How binder side chains meet a charged face of the PhoH-like protein

The most distinctive residue of this site is a methionine in a loop, a greasy side chain followed directly by an arginine. The target is the PhoH-like protein from Enterobacteriaceae, and the binder is a three-helix minibinder of 65 residues. Structures and outcomes alike were computed, not measured: each effect came from comparing how a structure prediction model scored the interfaces. Whether any of these designs really binds is unknown.

Target sequence: MNIDTREITLEPADNARLLSLCGPFDDNIKQLERRLGIEINRRDNHFKLTGRPICVTAAADILRSLYVDTAPMRGQIQDIEPEQIHLAIKEARVLEQSGGERAGVRQSGQYQKPNAA
Starting binder: SREARRNRRLRVVRMIVRENPGEELKIVRRYLRYLLRRPQLLTPSQLRETRRMLRIVERKIRRQQ

In silico complex, binder last:
């Protein structure tokens, strides 16, 4: 069982954007923890992610991407809605599957089960 | 860039529209409506795609009831 710890910092530091990212009662953070099976500890704009390396990497990428989405539009900080968390997780899983560089011998063809439904 | 990220997200939305019409379509519908309330976030091409997909999603949800 491999457990990794990774720290990321979301720049620029902005409390209103961080509140939008985390959601009410940190619900967005809790959704990420639950869906990815990781632990997330935040202090200001610093996040400590603990869990399986592939899940920690996905969470870091998701947090960075969603934080960009909080950027103000016409002076208004953009809220992160639950559907954005859902879609971000799905996007990360799709990118992991299509990355190819992790598939065994790196150059191996892909062996995908028919799936999709 | 924000445009590139939006395009990747819309690709995931398109995939969901094709594959999983049930409850996940309602999640996608909310996202597309959110984007249309903020059209300034979208390029003209993204706006057209968002409108197109929302119409498809609305039709599919109605047919499932």
């Amino acid at each position: 069982m491999n457990i990794d710890t990774r720290e990321i910092t979301l720049e620029p530091a902005d409390n209103a954007r961080l509140l939008s990212l985390c959601g009410p009662f940190d619900d967005n953070i809790k959704q990420l923890e639950r869906r990815l099976g990781i632990e997330i500890n935040r202090r200001d704009n610093h996040f400590k992610l603990t869990g399986r390396p592939i899940c920690v990497t996905a969470a870091a990428d998701i947090l960075r991407s969603l934080y960009v989405d909080t950027a103000p539009m016409r002076g208004q900080i953009q809220d992160i809605e639950p559907e954005q968390i859902h879609l971000a997780i799905k996007e990360a899983r799709v990118l992991e599957q299509s990355g190819g560089e992790r598939a065994g011998v790196r150059q191996s063809g892909q062996y995908q089960k028919p799936n999709a439904a | 860039s924000r445009e590139a990220r939006r395009n990747r997200r819309l690709r995931v939305v398109r995939m969901i529209v094709r594959e999983n019409p049930g409850e996940e379509l309602k999640i996608v519908r909310r996202y597309l409506r959110y984007l249309l309330r903020r059209p300034q976030l979208l390029t003209p091409s993204q706006l057209r795609e968002t409108r197109r997909m929302l119409r498809i999603v609305e039709r599919k949800i109605r047919r499932q009831q």

The methionine is the target's Met73. Beside its loop run helices carrying acids (Asp69, Glu83, Glu91), a base (Lys90) and the nonpolar Leu87. In the starting design, binder helix 1 lay along Leu87, Lys90 and Glu91, helix 2 met Glu83, His86 and Leu87, and the loop after helix 2 reached Met73. Substitutions were tried on the best design so far, the current lead.

1. The first variant carried one substitution, Gln40→Phe, in the binder loop after helix 2. Gln40 had made only slight contact with the target's Met73. The variant was predicted to bind better and became the current lead. Phe40 packed against both Met73 and Arg74 of the target, probably because a large nonpolar ring offers Met73 more surface than a polar amide does.

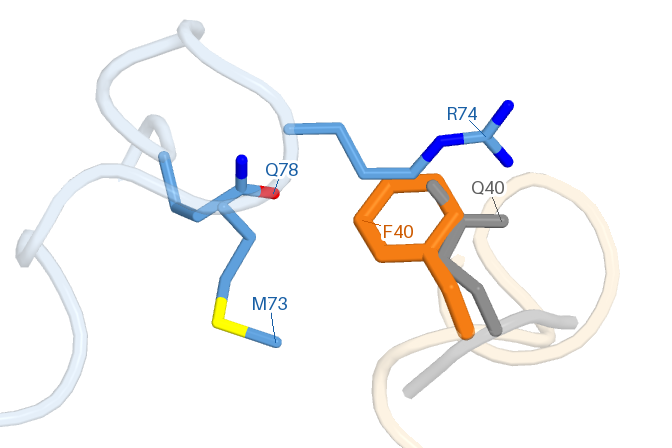
Binder substitution Gln40→Phe beside target Met73, Arg74 and Gln78, with the old side chain in gray, the new one in orange and the target's residues in blue. Only one of the repeated predictions is pictured each time, with dashes for its possible hydrogen bonds; the text goes by what most predictions agree on, which may be fewer bonds.

2. This variant combined Ser1→Thr, Arg2→Gln, Arg30→Tyr and Leu41→Asn. In the binder, Ser1 had no steady contact; Arg2 hydrogen-bonded to the target's backbone at Val68, Asp69 and Ala71 and packed on Met73; Arg30 packed on Glu83 and formed a salt bridge with it; Leu41 packed on Met73. The four together were expected to hurt badly, and the lead stayed as it was. The model gave no trustworthy pose, so new contacts cannot be read. Losing Arg30's positive charge opposite Glu83 may have contributed.

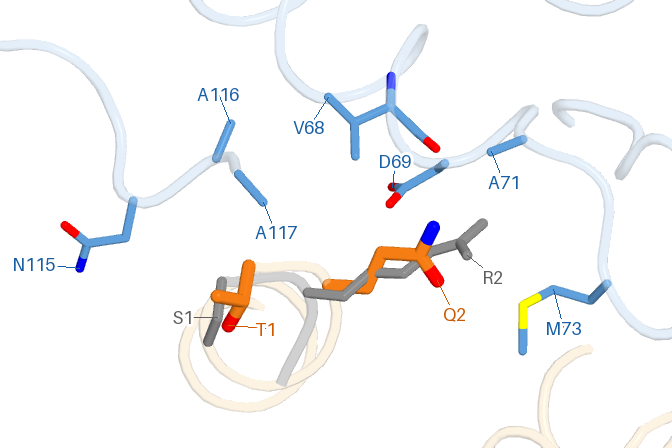
Binder substitutions Arg2→Gln and Ser1→Thr, laid onto the earlier design's pose, near target Val68, Asp69, Ala71 and Met73.

3. Here Arg5→Met and Arg9→Met changed binder helix 1, while Asn20→Tyr and Pro21→Asp changed the loop between helices 1 and 2. Arg5 had packed on the target's Val68 and paired with Asp69; Arg9 had packed on Leu87 and Ala88 and paired with Glu91. Neither loop residue had a steady contact. The set was predicted to bind better and became the current lead. Met5 packed on Ser65 and Asp69, Met9 kept Leu87 and Ala88, and Tyr20 lightly touched Lys90; Asp21 touched nothing. Binder Arg6 now paired with Asp69, and Arg8 added a hydrogen bond to Ser65. Perhaps nonpolar methionine suited Leu87 while neighboring arginines still served the acids, but the four changes were not separated.

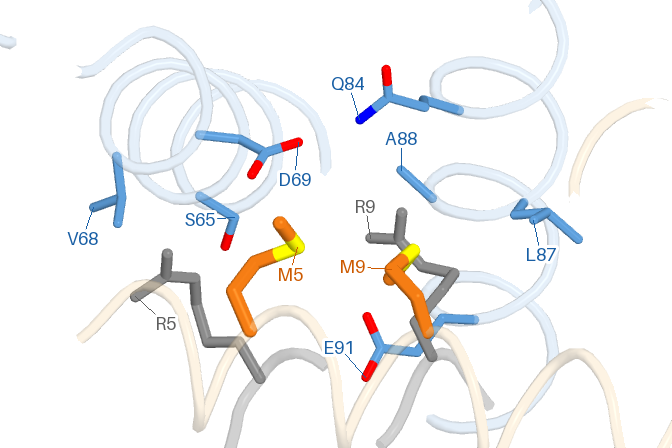
Binder substitutions Arg9→Met and Arg5→Met near target Ser65, Val68, Asp69, Leu87, Ala88 and Glu91.

4. Arg8→Lys, Val28→Ile, Tyr34→Ala and Leu41→Phe were tried together. Binder Arg8 had hydrogen-bonded to the target's Ser65 and paired with Glu91, Val28 had grazed Leu87, Tyr34 had packed on Glu81, and Leu41 had packed on Met73 and Gln78. The variant was predicted to bind far worse, leaving the lead unchanged. Its pose was too uncertain to show what replaced those contacts. One plausible loss is the bulk of Tyr34, since alanine has little side chain to offer Glu81.

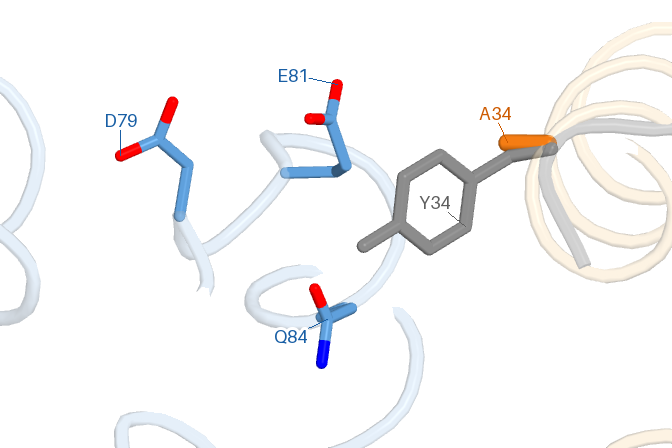
Binder substitution Tyr34→Ala, laid onto the earlier design's pose, near target Asp79, Glu81 and Gln84.

5. This variant joined Tyr20→Ser, Glu24→Asp, Tyr34→Ser and Phe40→Tyr. Binder Tyr20 had lightly touched the target's Lys90; Glu24 had hydrogen-bonded to His86 and paired with Lys90; Tyr34 had packed on Glu81, and Phe40 on Met73 and Arg74. A large loss was predicted, so the lead was kept. Asp24 retained both of Glu24's contacts, but Ser20 touched nothing, Ser34 only brushed Glu81, and Tyr40 no longer packed on Met73. Smaller side chains at 20 and 34 probably covered less of the target, though no single change can be blamed.

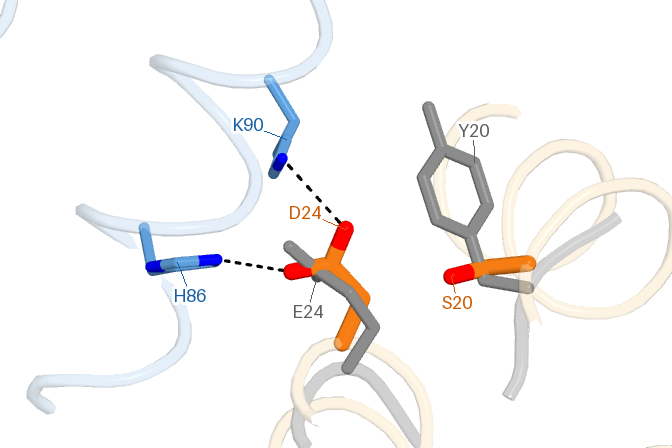
Binder substitutions Glu24→Asp and Tyr20→Ser near target His86 and Lys90.

6. Arg8→Tyr, Met9→Val and Val12→Asn altered binder helix 1, and Ile27→Arg altered helix 2. Arg8 had held the target's Ser65 and Glu91, Met9 had packed on Leu87 and Ala88, Val12 on Lys90 and Glu91, and Ile27 on Glu83 and His86. The combination was expected to hurt severely, and the lead did not change. No reliable new contacts emerged. Tyr8 lacks the positive charge that had faced Glu91, which is one possible reason among four changes.

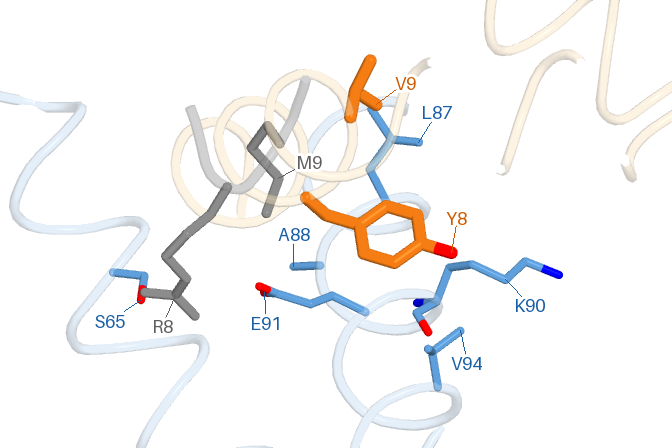
Binder substitutions Arg8→Tyr and Met9→Val, laid onto the earlier design's pose, near target Ser65, Leu87, Ala88, Lys90 and Glu91.

7. Met9→Arg was combined with Tyr20→Ser, Phe40→Tyr and Arg63→Ala. Binder Met9 had packed on the target's Leu87 and Ala88, Tyr20 had grazed Lys90, and Phe40 had packed on Met73 and Arg74; Arg63 lay away from the target. This variant was predicted to bind worse, so the lead remained. Arg9 gained a hydrogen bond to Ser65 and a salt bridge with Asp69 and still packed on Leu87, but not Ala88. Tyr40 kept both of its contacts, Ser20 had none, and Arg8 lost its bond to Ser65. The new polar contacts perhaps did not repay the nonpolar contact given up.

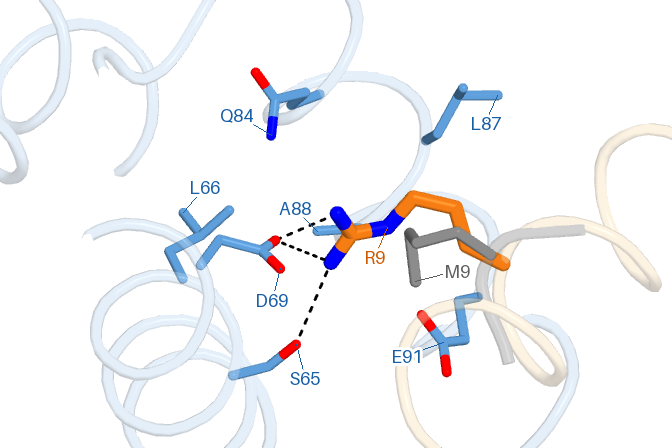
Binder substitution Met9→Arg near target Ser65, Asp69, Gln84, Leu87, Ala88 and Glu91.

8. Met9→Glu, Glu24→Asp and Leu41→Asn came together. Binder Met9 had packed on the target's Leu87 and Ala88, Glu24 had engaged His86 and Lys90, and Leu41 had packed on Met73 and Gln78. The prediction was far worse binding, and the lead stood. Glu9 exchanged its nonpolar contacts for a hydrogen bond to Gln84, Asp24 held both old partners, and Asn41 kept only Met73. Phe40 also stopped packing on Met73. A negative charge at 9, close to the target's Glu91, was probably unwelcome.

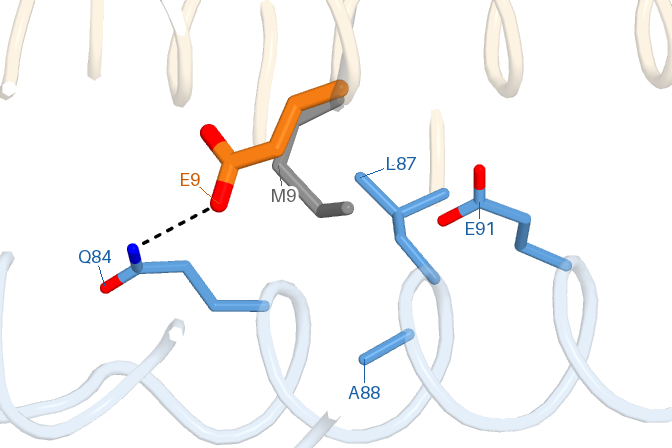
Binder substitution Met9→Glu near target Gln84, Leu87, Ala88 and Glu91.

9. A single substitution, Leu10→Phe, was made in binder helix 1, where Leu10 had no steady contact with the target. It was predicted to make essentially no difference, and the lead was retained. Phe10 did not touch the target either, although binder Arg8 gained a salt bridge with the target's Asp61. The contacts do not explain why that gain brought no clear benefit.

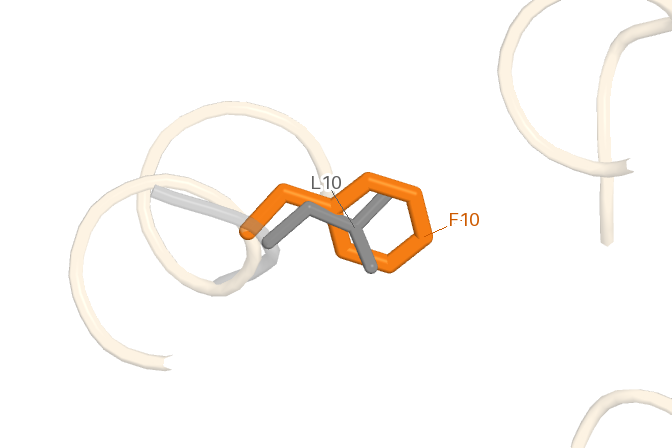
Binder substitution Leu10→Phe, with the old binder laid onto the new pose and no target residue close enough to be drawn.

10. Met5→Leu, Tyr31→His and Phe40→Ile were tested as a group. Binder Met5 had packed on the target's Ser65 and Asp69, Tyr31 on Glu83, Gln84 and Leu87, and Phe40 on Met73 and Arg74. The group was expected to hurt, so the lead was unchanged. Leu5 packed on Ser65 and Val68, His31 lost Glu83, and Ile40 kept both neighbors. The smaller histidine ring may have covered less of the target, but the three effects remain tangled.

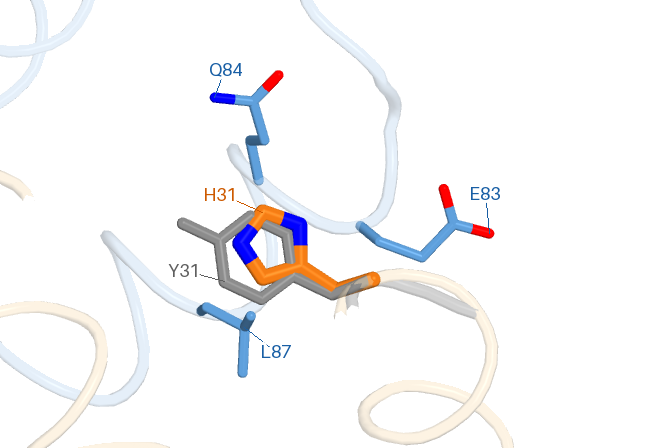
Binder substitution Tyr31→His, with the old binder laid onto the new pose, near target Glu83, Gln84 and Leu87.

11. This variant carried Arg2→His, Glu24→Phe and Leu41→Phe. Binder Arg2 had hydrogen-bonded to the target's backbone at Asp69 and Ala71, paired with Asp69, and packed on Ala71 and Met73. Glu24 had held His86 and Lys90; Leu41 had packed on Met73 and Gln78. Much worse binding was predicted, and the lead was not replaced. The new arrangement could not be trusted. Phe24 has no charge to pair with Lys90, a likely but unisolated cost.

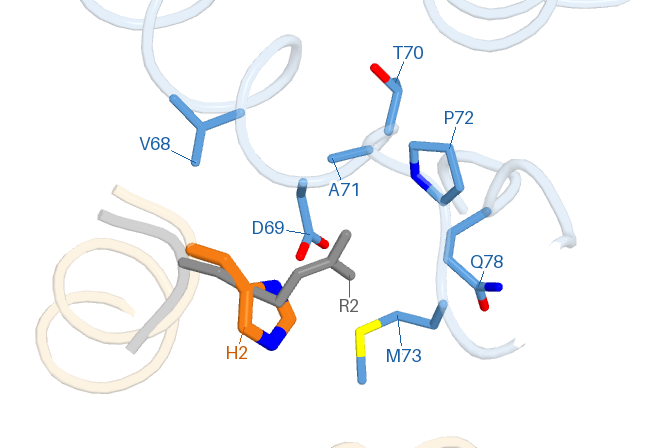
Binder substitution Arg2→His, laid onto the earlier design's pose, near target Val68, Asp69, Ala71 and Met73.

12. Leu10→Phe returned, now with Val13→Met and Leu41→Ala. Binder Leu10 had no target contact, Val13 packed on the target's Leu87, and Leu41 packed on Met73 and Gln78. Together they were predicted to bind better, and this variant became the current lead. Met13 still packed on Leu87, Ala41 kept Met73 but not Gln78, and Arg8 again paired with Asp61, while Met9 no longer packed on Ala88. Since Leu10→Phe alone had changed little, the gain probably needed one or both of the other substitutions; longer, nonpolar Met13 is a reasonable candidate.

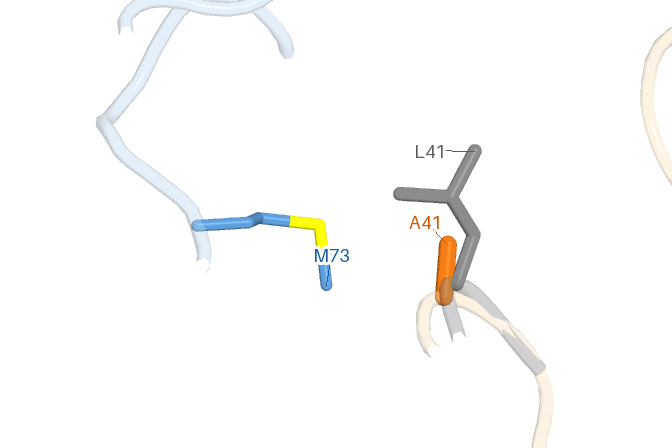
Binder substitution Leu41→Ala, with the old binder laid onto the new pose, near target Met73.

13. Asp21→Leu, Glu23→Asp, Glu24→Ile and Ala41→Pro were introduced together. Asp21 and Glu23 of the binder had no steady target contact, Glu24 held the target's His86 and Lys90, and Ala41 packed on Met73. The result was predicted to be far worse, and the lead stayed. The modelled pose was too doubtful for its contacts to be read. Uncharged Ile24 could not have kept the salt bridge with Lys90, which may be part of the loss.

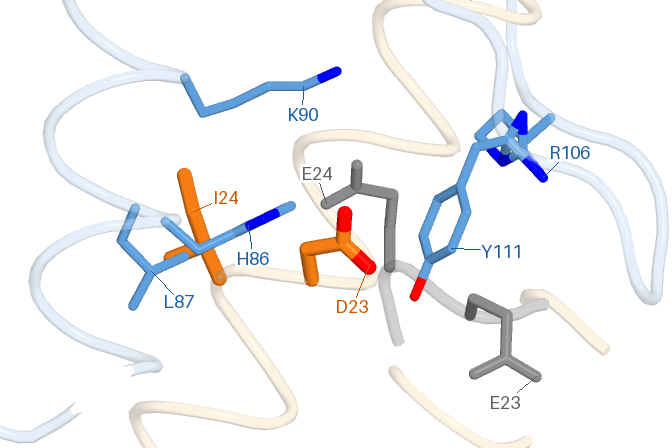
Binder substitutions Glu24→Ile and Glu23→Asp, laid onto the earlier design's pose, near target His86, Leu87 and Lys90.

14. Met15→Lys, Tyr20→Glu, Arg30→Met and Phe40→Leu made up this variant. Binder Met15 had lightly touched the target's Lys90 and Val94; Tyr20, now in fuller contact, hydrogen-bonded to and packed on Lys90; Arg30 packed on and paired with Glu83; Phe40 packed on Met73 and Arg74. It was expected to hurt greatly, so the lead held. Its new contacts remained unresolved. Lys15 would bring a positive charge toward the like-charged Lys90, a plausible contributor.

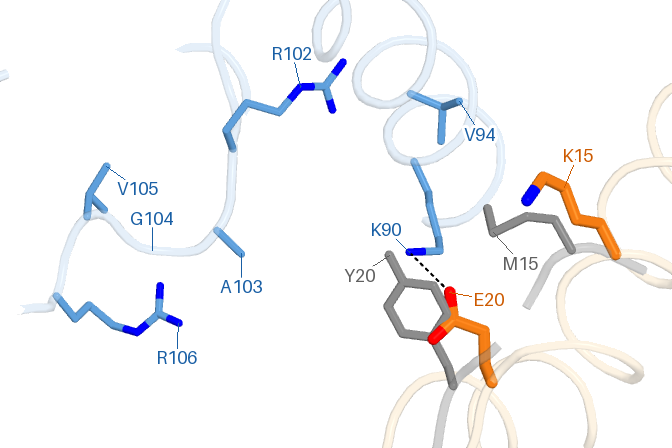
Binder substitutions Tyr20→Glu and Met15→Lys near target Lys90, Val94 and Arg102 to Arg106.

15. Val12→Trp, Glu24→Ile and Arg30→His were combined. Binder Val12 had packed on the target's Leu87, Lys90 and Glu91, Glu24 had held His86 and Lys90, and Arg30 had packed on and paired with Glu83. Binding was predicted to be far worse, with no change of lead. No dependable pose showed where the new side chains went. Trp12 is much larger than valine and may not have fitted the same space, but the other two changes also put known contacts at risk.

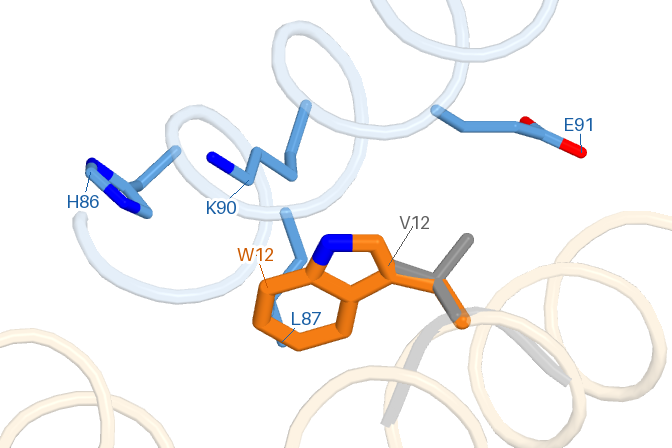
Binder substitution Val12→Trp, laid onto the earlier design's pose, near target His86, Leu87, Lys90 and Glu91.

16. The substitutions here were Ile16→Phe, Tyr20→Arg, Glu24→Asn and Gln64→Tyr. Binder Ile16 had brushed the target's Leu87 and Lys90, Tyr20 had bonded to and packed on Lys90, and Glu24 had held His86 and Lys90; Gln64 had no steady contact. The variant was predicted to bind far worse and did not displace the lead. Its contacts could not be assigned with confidence. Arg20 would set positive charge against positive Lys90, a possible cause.

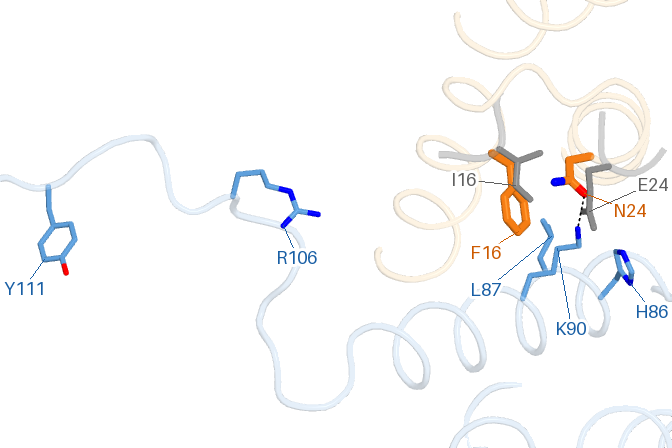
Binder substitutions Ile16→Phe and Glu24→Asn near target His86, Leu87, Lys90, Arg106 and Tyr111.

17. Ile16→Met, Tyr20→Phe, Glu23→Pro and Glu24→Gln formed another group. In the binder, Ile16 had lightly touched the target's Leu87 and Lys90, Tyr20 had bonded to and packed on Lys90, Glu23 had touched nothing steadily, and Glu24 had held His86 and Lys90. A severe loss was predicted; the lead was kept. The interface could not be placed reliably. Gln24 is similar in size to glutamate but uncharged, so losing the attraction to Lys90 may have mattered.

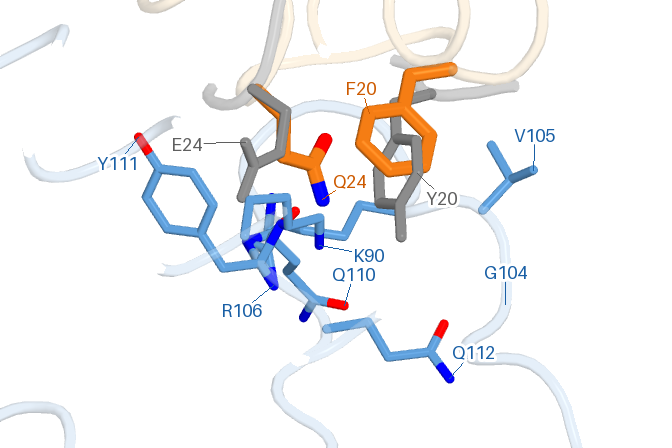
Binder substitutions Tyr20→Phe and Glu24→Gln, laid onto the earlier design's pose, near target Lys90, Arg106 and Tyr111.

18. Arg2→Tyr, Glu24→Met and Ala41→Ile were made together. Binder Arg2 had hydrogen-bonded to the target's backbone at Asp69 and Ala71 and packed on Ala71 and Met73; Glu24 had held His86 and Lys90; Ala41 had packed on Met73. This variant was expected to hurt badly, and the lead remained in place. Again the pose gave no firm contacts. Removing two charged side chains from a charged surface probably cost more than the added nonpolar bulk returned.

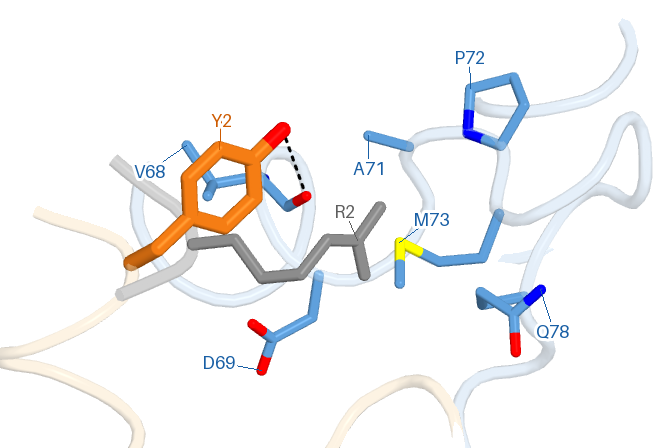
Binder substitution Arg2→Tyr near target Val68, Asp69, Ala71, Pro72 and Met73.

The overall best was the variant from paragraph 12, predicted to bind far better than the starting design.

Final binder: SREAMRNRMFRVMRMIVREYDGEELKIVRRYLRYLLRRPFALTPSQLRETRRMLRIVERKIRRQQ

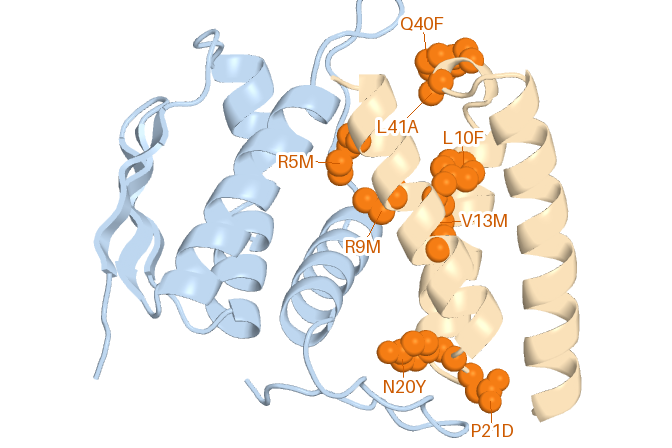
The whole final complex, with the target in pale blue, the binder in pale orange and the side chains that differ from the start as orange spheres.

What this target wants from a binder, as far as the predictions show, is nonpolar contact framed by matched charges. The clearest lesson is at binder position 40, where phenylalanine alone improved on glutamine beside Met73. Tyrosine, isoleucine and leucine there appeared only in losing groups, so their own effects are unknown.

Along helix 1, the predictions favor methionine at 5, 9 and 13, near Ser65 and Leu87, although these gains came in groups. Valine, arginine and glutamate at 9 all appeared in variants that lost. Arginine at 8 suits Asp61, Ser65 and Glu91, and arginine at 2 suits the backbone at Asp69 and Ala71; every replacement tried at either position was in a losing group.

On helix 2, glutamate at 24 faces His86 and Lys90, and arginine at 30 faces Glu83. Uncharged replacements at 24 always accompanied large losses. Aspartate kept the contacts but also came only in losing groups. Tyrosine at 20, 31 and 34 adds contact with Lys90, Leu87 and Glu81, while alanine at 41 is compatible with Met73.

The predictions therefore favor keeping these charge pairs and the nonpolar contacts at Leu87 and Met73. They advise caution with like charges near Lys90 or Glu91, and with small side chains where tyrosine covers the surface. Most of these cautions rest on combined substitutions, so each is best tested alone.